The starting design is an 85-residue minibinder modelled against an acyl-CoA thioester hydrolase from Deinococcus.

The target's sequence is MKLSIPDADTLWATLPAARRHEVVLMVGTEHLDELDHVNNTVYLVWCEAAARAHADRLRMGTEALRALGAVPVARQHVINYHRPALLGDRLRVRTALTVHAGVRSVRAYTIDRLNDGDPPEQGIRLAECQTEWVWVDPVSGRPRRTPVEVIRRFGFTVEGPGQEQG

The binder starts as DVFELFSNPEFIKEIKELARRDPEELLEFLKERLEEEVGLSEILRFDVDPYGGVSLTFRLDDGEEYTIYVYYSNGKYLVIVVKNN

Predicted complex (target, then binder):
């Protein structure tokens, strides 16, 4: 993994705004398993929520992607768990698109607990995640090149004059 | 506030039942409760996502924006509320 989300808030703020997004969420009782622990799979749900919120802000949500004939499908998630999320924790989930290459995109995430009384920049790292996405035609399921409009909207440079319409 | 409203287990249970039964009824239920409890200014987006879930993005009178995601996976619904920054 070559790129990740920077730990320092000042470096985070220098990332292009279109490539990054941040949400806050709270851990509720429904996120717990029978041992009163947050289920490890719920961390992926939090990441997906942040990614969808990012796309929605840029008007590249599900309706827009279907209209373009391309949807992302997760090929691989890599998650490192450092500390458990607990009931009532207020979590900051940061996400950024770090790589785009043809039919593939890579998205990184950090999940930090925010503590009452601390400055917002002082979160405690609970987990970090990287997801590789493959763009596919939703009808055929075959990989396809990411639409030019998606590349541009998320702040990447479109290479050359080639046609990448889906 | 929005997080406090969505921390109520009975409210979450009703959301899940409406999401399963009728997403349009869920939308109307959420609008009414948000208007009553938190100062709803505008519904920005309501979608039934391709995985069978539901999302609602809204703005409050103070300009803050939230999205509610109702995810369906493995026969269960899970509700995630995010504040967009």
């Amino acid at each position: 993994m070559k790129l990740s989300i920077p730990d320092a808030d000042t470096l985070w703020a220098t990332l292009p705004a279109a490539r990054r997004h941040e949400v806050v969420l709270m851990v509720g009782t429904e996120h717990l398993d029978e041992l009163d622990h947050v289920n490890n799979t719920v961390y992926l749900v939090w990441c997906e929520a942040a990614a969808r919120a990012h796309a929605d802000r840029l008007r590249m949500g599900t309706e827009a992607l279907r209209a373009l004939g391309a949807v992302p499908v997760a090929r691989q998630h890599v998650i490192n768990y450092h500390r458990p999320a607990l009931l009532g924790d207020r979590l900051r989930v940061r996400t950024a698109l770090t790589v785009h290459a043809g039919v593939r995109s890579v998205r990184a995430y950090t999940i930090d607990r925010l503590n009452d009384g601390d400055p917002p920049e002082q979160g405690i790292r609970l987990a970090e995640c990287q997801t590789e996405w493959v763009w596919v035609d939703p009808v055929s399921g075959r990989p396809r090149r990411t639409p030019v409009e998606v590349i541009r909207r998320f702040g990447f440079t479109v290479e050359g004059p080639g046609q990448e319409q889906g | 506030d929005v997080f406090e409203l969505f921390s109520n287990p009975e409210f979450i249970k009703e959301i899940k039942e409406l999401a399963r039964r009728d997403p349009e009824e869920l939308l109307e239920f959420l609008k009414e409760r948000l208007e009553e409890e938190v100062g709803l200014s505008e519904i920005l987006r309501f979608d039934v996502d391709p995985y069978g879930g539901v999302s609602l993005t809204f703005r409050l009178d103070d300009g803050e924006e939230y999205t509610i995601y109702v995810y369906y996976s493995n026969g269960k619904y899970l509700v995630i509320v995010v504040k967009n920054n």

All structures and binding effects described here are computed, and none has been measured.

The binder's fourth strand runs along the target, making backbone hydrogen bonds and laying L78, I80 and V82 against a largely hydrophobic surface. From its third strand, Y69 and Y71 reach the target helix bearing A49 and R52. From its helices, F3 covers target V24, L25 and M26, and K16 pairs with target E30. Each candidate is made from the best design so far, the incumbent, and compared with it.

Can you say whether, after Y69F, the binder attaches better than before? Yes, it is predicted to attach better, and this candidate becomes the incumbent. The tyrosine rests on target A49 and R52 and hydrogen-bonds to D56 and the backbone of A53. Phenylalanine gives up those bonds but lies against A53 as well, while binder T57 picks up a hydrogen bond to target D56. Burying a hydroxyl means stripping it of water, and here its bonds may not repay that cost.

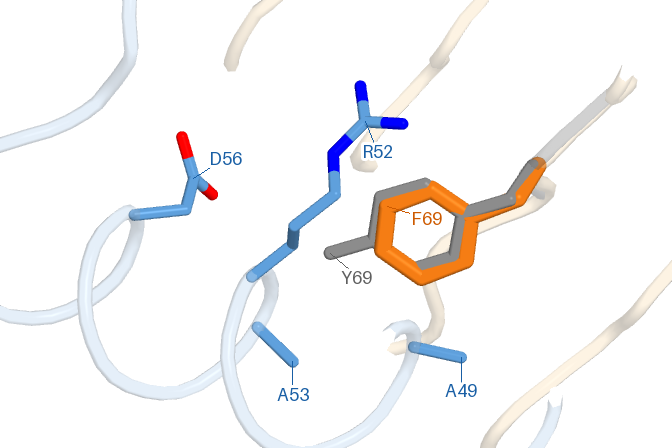
Y69F is shown with the old side chain in gray, the new one in orange, and target A49, R52, A53 and D56 in blue. In every panel, a dashed line is a polar contact in that particular model; the description keeps to bonds found in a majority of the models.

The P9L/Y71S/N85Q candidate and the incumbent bind about equally: true or false? True, as modelled, so the incumbent stays. In the second helix, binder L9 only grazes target T29. Serine at 71 loses the ring's packing on target V45, A49 and R52, while glutamine at the binder's end extends its contact from target E22 to V23 and V24. Gains may offset losses, but this combination cannot separate them.

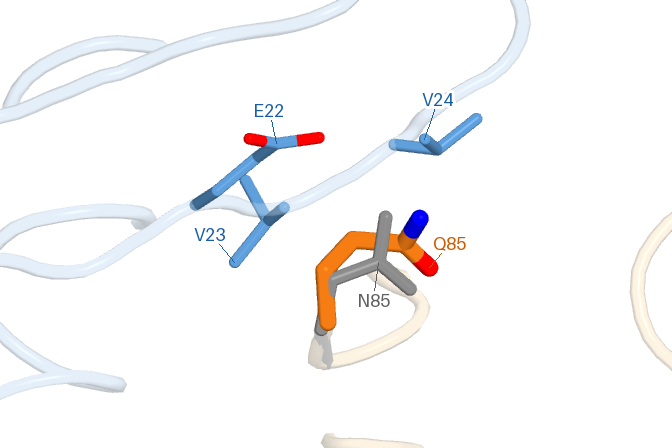
N85Q is shown with target E22, V23 and V24.

Is the binder worse after P50D? No, its predicted binding is about the same, and the substitution is set aside. Neither proline nor aspartate at this loop position keeps a lasting contact with the target, which probably explains the indifference.

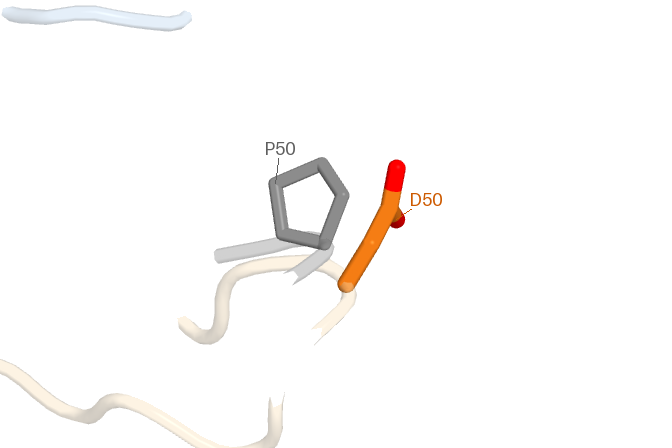
P50D is shown with no target residue near enough to draw.

Does the K16E candidate bind more tightly than the incumbent? No, it is predicted to bind less tightly. Lysine in the binder's second helix forms a salt bridge with target E30, whereas glutamate finds no stable partner. Reversing the charge likely removes a useful attraction, and K16 stays.

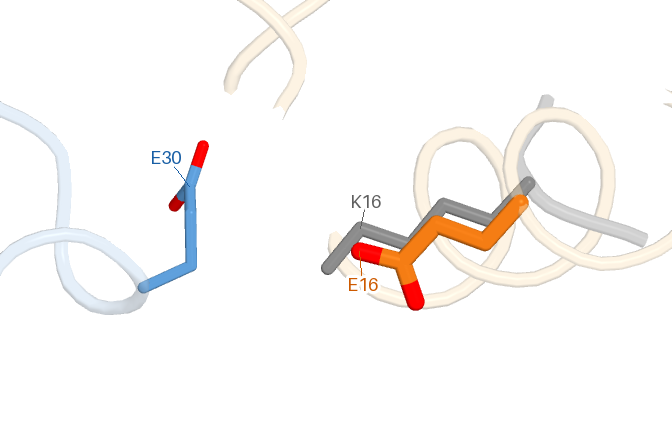
K16E is shown with target E30.

Would you say the binder attaches better after F6M? No, it is expected to attach about as before. Neither side chain at this first-helix position holds on to the target, so exchanging one hydrophobic residue for another seems to matter little. The incumbent keeps F6.

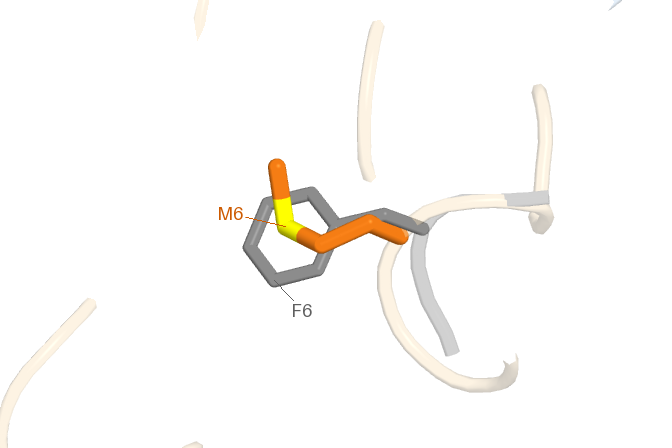
F6M is shown with no target residue within drawing range.

Is it true that the F3V/I12A/R45H candidate binds about as well as the incumbent? It is not; the candidate is predicted to bind worse and is dropped. Valine at 3 still meets target M26 but no longer reaches V24 or L25. In the first strand, histidine at 45 replaces arginine's salt bridge to target D56 with a hydrogen bond, and binder T57 loses its own bond to that aspartate. Position 12, in the second helix, only brushes target E30 either way. Reduced packing and lost charge pairing are both plausible causes.

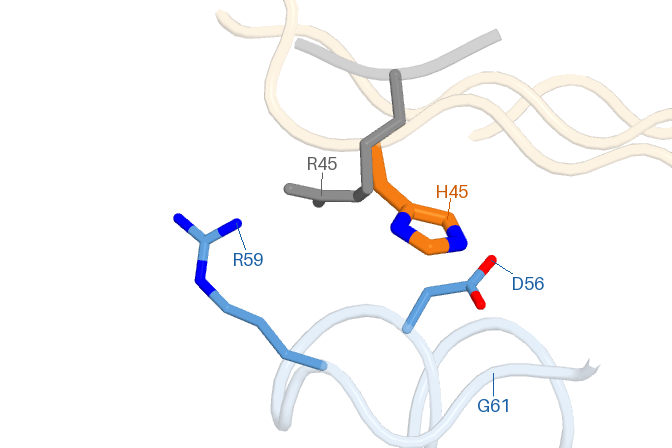
R45H is shown with target D56, R59 and G61.

Does F69H make a worse binder than the incumbent? Yes, predicted binding is far worse, and F69 stays. Histidine keeps the contact with target R52 but leaves A49 and A53. Elsewhere, binder T57 loses its bond to target D56, and binder V82 comes away from target L25. The alanines offer small nonpolar side chains, which apparently suit a phenyl ring much better than a smaller, more polar imidazole.

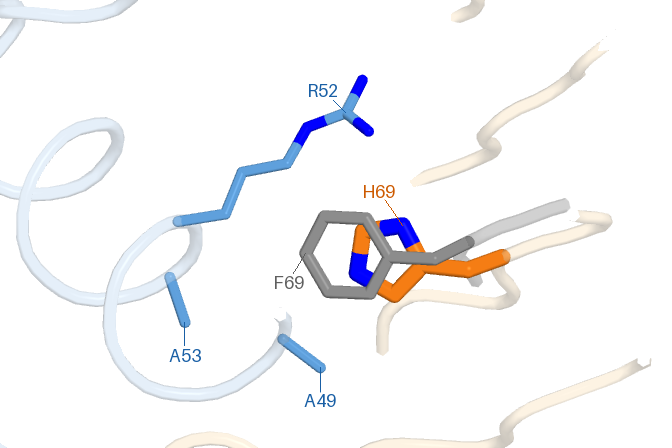
F69H is shown with target A49, R52 and A53.

Does the L27R/Y71F/V79I candidate hold the target more tightly? Yes, its computed binding is tighter, and all three substitutions pass into the new incumbent. Phenylalanine at 71 gives up a hydrogen bond to the backbone of target A49, still covers V45, A49 and R52, and adds E48. Binder I80 also gains contact with target A49. Position 79 bonds to target E30 and H31 through its backbone, as before, and position 27, in the third helix, remains out of contact. The parallel with Y69F makes Y71F a tempting explanation, but its contribution is not isolated.

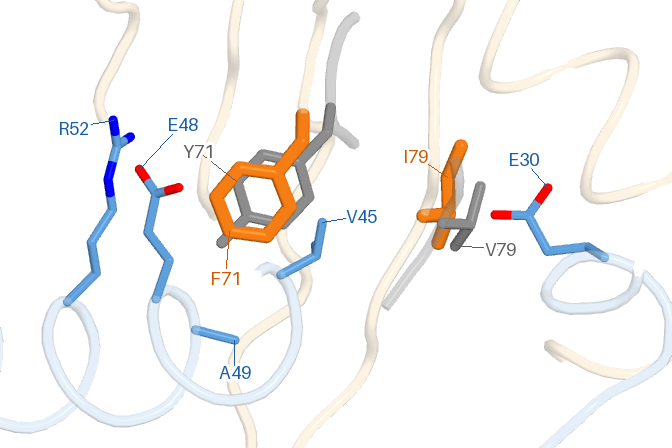
Y71F and V79I are shown with target E30, V45, E48, A49 and R52.

Can you tell whether D47I/P50D/I80V improves attachment? It does not; modelled attachment is about as before, and the incumbent stands. Isoleucine at 47 removes a first-strand negative charge near target D56 and E63, while aspartate at 50 loses proline's faint touch on target R66. Valine at 80 keeps target W46 and A49 but lets go of H31 and V45. Relief from repulsion could balance lost packing, or each effect could simply be small.

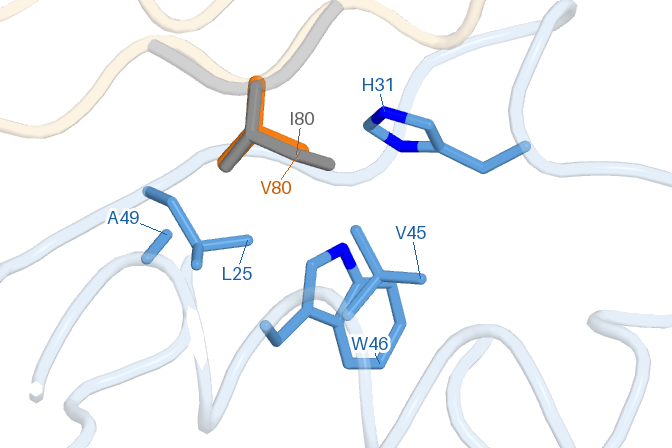
I80V is shown with target L25, H31, V45, W46 and A49.

On the present incumbent, P50D alone leaves binding about equal: true or false? True, by prediction, and it is not adopted. The proline merely skims target R66, and the aspartate settles on no partner, so there seems to be little to lose.

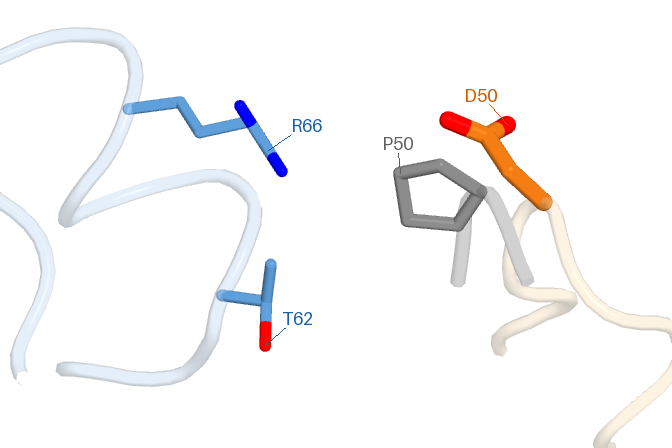
P50D is shown with target T62 and R66.

Is the S7N/P50D/N85Q candidate a worse binder than the incumbent? No, it is predicted to bind about the same, so nothing is carried forward. Asparagine at 7, in the first helix, gains a light touch on target G28 and T29, and binder Q85 again reaches target V23 and V24. This time binder D50 forms a salt bridge with target R66. The contacts do not explain why these additions bring no gain.

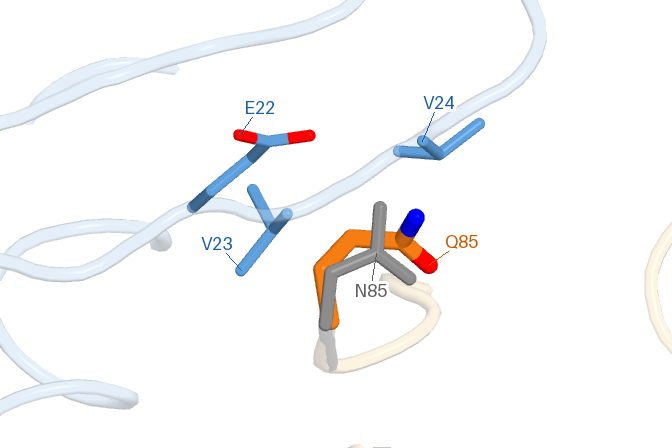
N85Q is shown beside target E22, V23 and V24.

Does D47E/T57P/F69Y give tighter binding? No, the predicted binding is weaker, and the candidate is dropped. Tyrosine at 69 recovers its hydrogen bonds to target A53 and D56, while glutamate at 47 keeps a negative charge near target E63. Proline at 57 loses threonine's bond to target D56 and, lacking a backbone NH, may disturb the binder's second strand. The salt bridge from binder D49 to target R52 also disappears. The result fits the earlier preference for F69, though any of these substitutions could contribute.

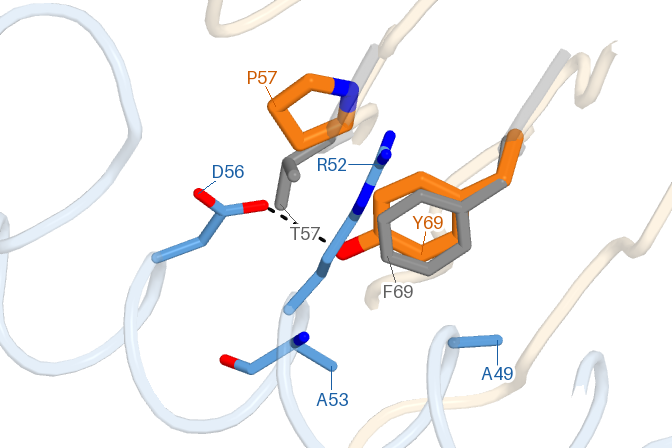
F69Y and T57P are shown with target A49, R52, A53 and D56.

Would you expect the binder to attach better after F3R? No, it is predicted to attach far less well, and F3 stays. Phenylalanine spans target V24, L25 and M26, whereas arginine retains only M26, as valine did. Binder N84 also stops resting against target H21. This stretch of target strand seems to need a broad hydrophobic face, which a flexible, charged side chain cannot supply.

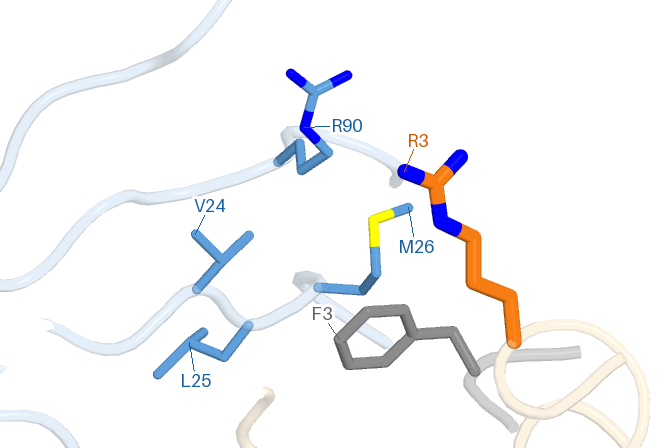
F3R is shown with target V24, L25, M26 and R90.

Is it true that the N85Q candidate and the incumbent bind about equally? It is, according to the prediction, and N85 remains. Both residues make a backbone hydrogen bond with target E22. Glutamine trades asparagine's additional bond to E22 for contact with target V23 and V24, apparently an even exchange at the end of the chain.

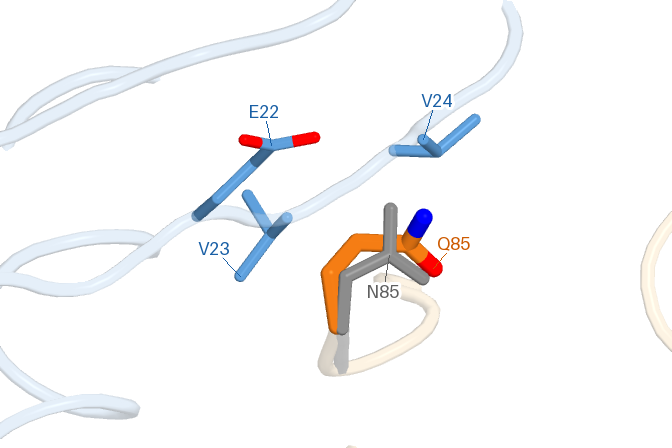
N85Q is shown alongside target E22, V23 and V24.

Is the binder worse after I80V alone? No, its computed binding is about the same, and the incumbent is kept. The shorter side chain again gives up target H31 and V45 while staying on W46 and A49, which suggests that isoleucine's extra carbon adds little here.

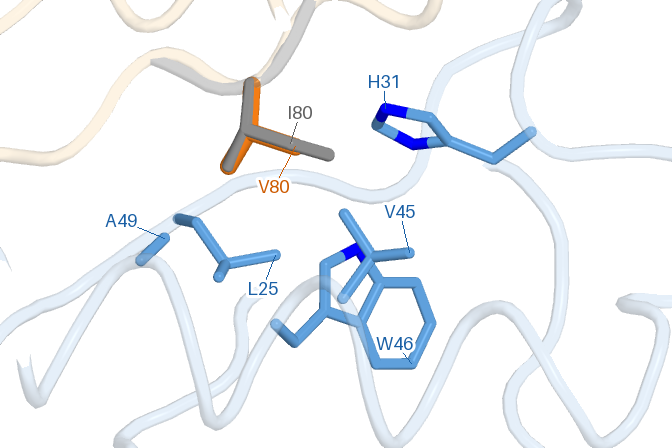
I80V is shown beside target L25, H31, V45, W46 and A49.

The best design overall carries L27R/Y69F/Y71F/V79I. It is predicted to bind far better than the start, and its interface is modelled with confidence.

Its sequence is DVFELFSNPEFIKEIKELARRDPEELREFLKERLEEEVGLSEILRFDVDPYGGVSLTFRLDDGEEYTIFVFYSNGKYLIIVVKNN

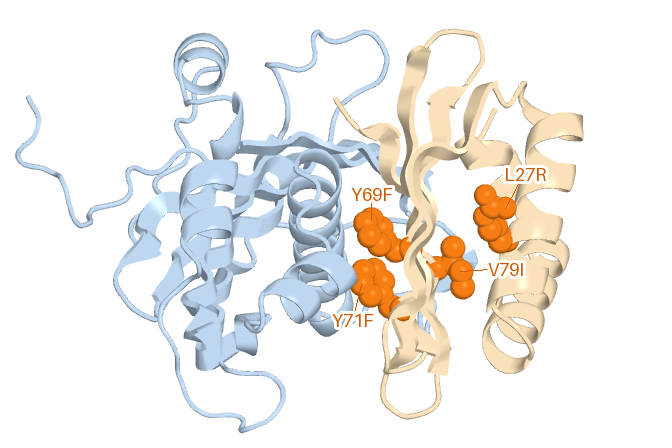
The final complex is shown with the target in pale blue, the binder in pale orange, and the side chains that differ from the start as orange spheres.

What, then, does this target want from a binder? The predictions favor nonpolar aromatic rings, most clearly binder F3 over target V24, L25 and M26, and binder F69 over target A49, R52 and A53. Binder F71 extends that cover, though the evidence is weaker: it arrives with other substitutions, and a candidate with serine there holds its own. The fourth strand supplies backbone hydrogen bonds and hydrophobic side chains at 78, 80 and 82, with isoleucine or valine serving at 80.

Around this core, the predictions favor a positive charge at binder position 16, facing target E30. The best design also pairs binder R45 and T57 with target D56, and binder D49 with target R52, although none of these is tested alone. Binder positions 6, 50 and 85 accept the substitutions tried without benefit. The predictions argue against a charged residue at 3, a polar ring at 69 and a negative charge at 16, and, less certainly, against a small side chain at 3 or a proline within the second strand.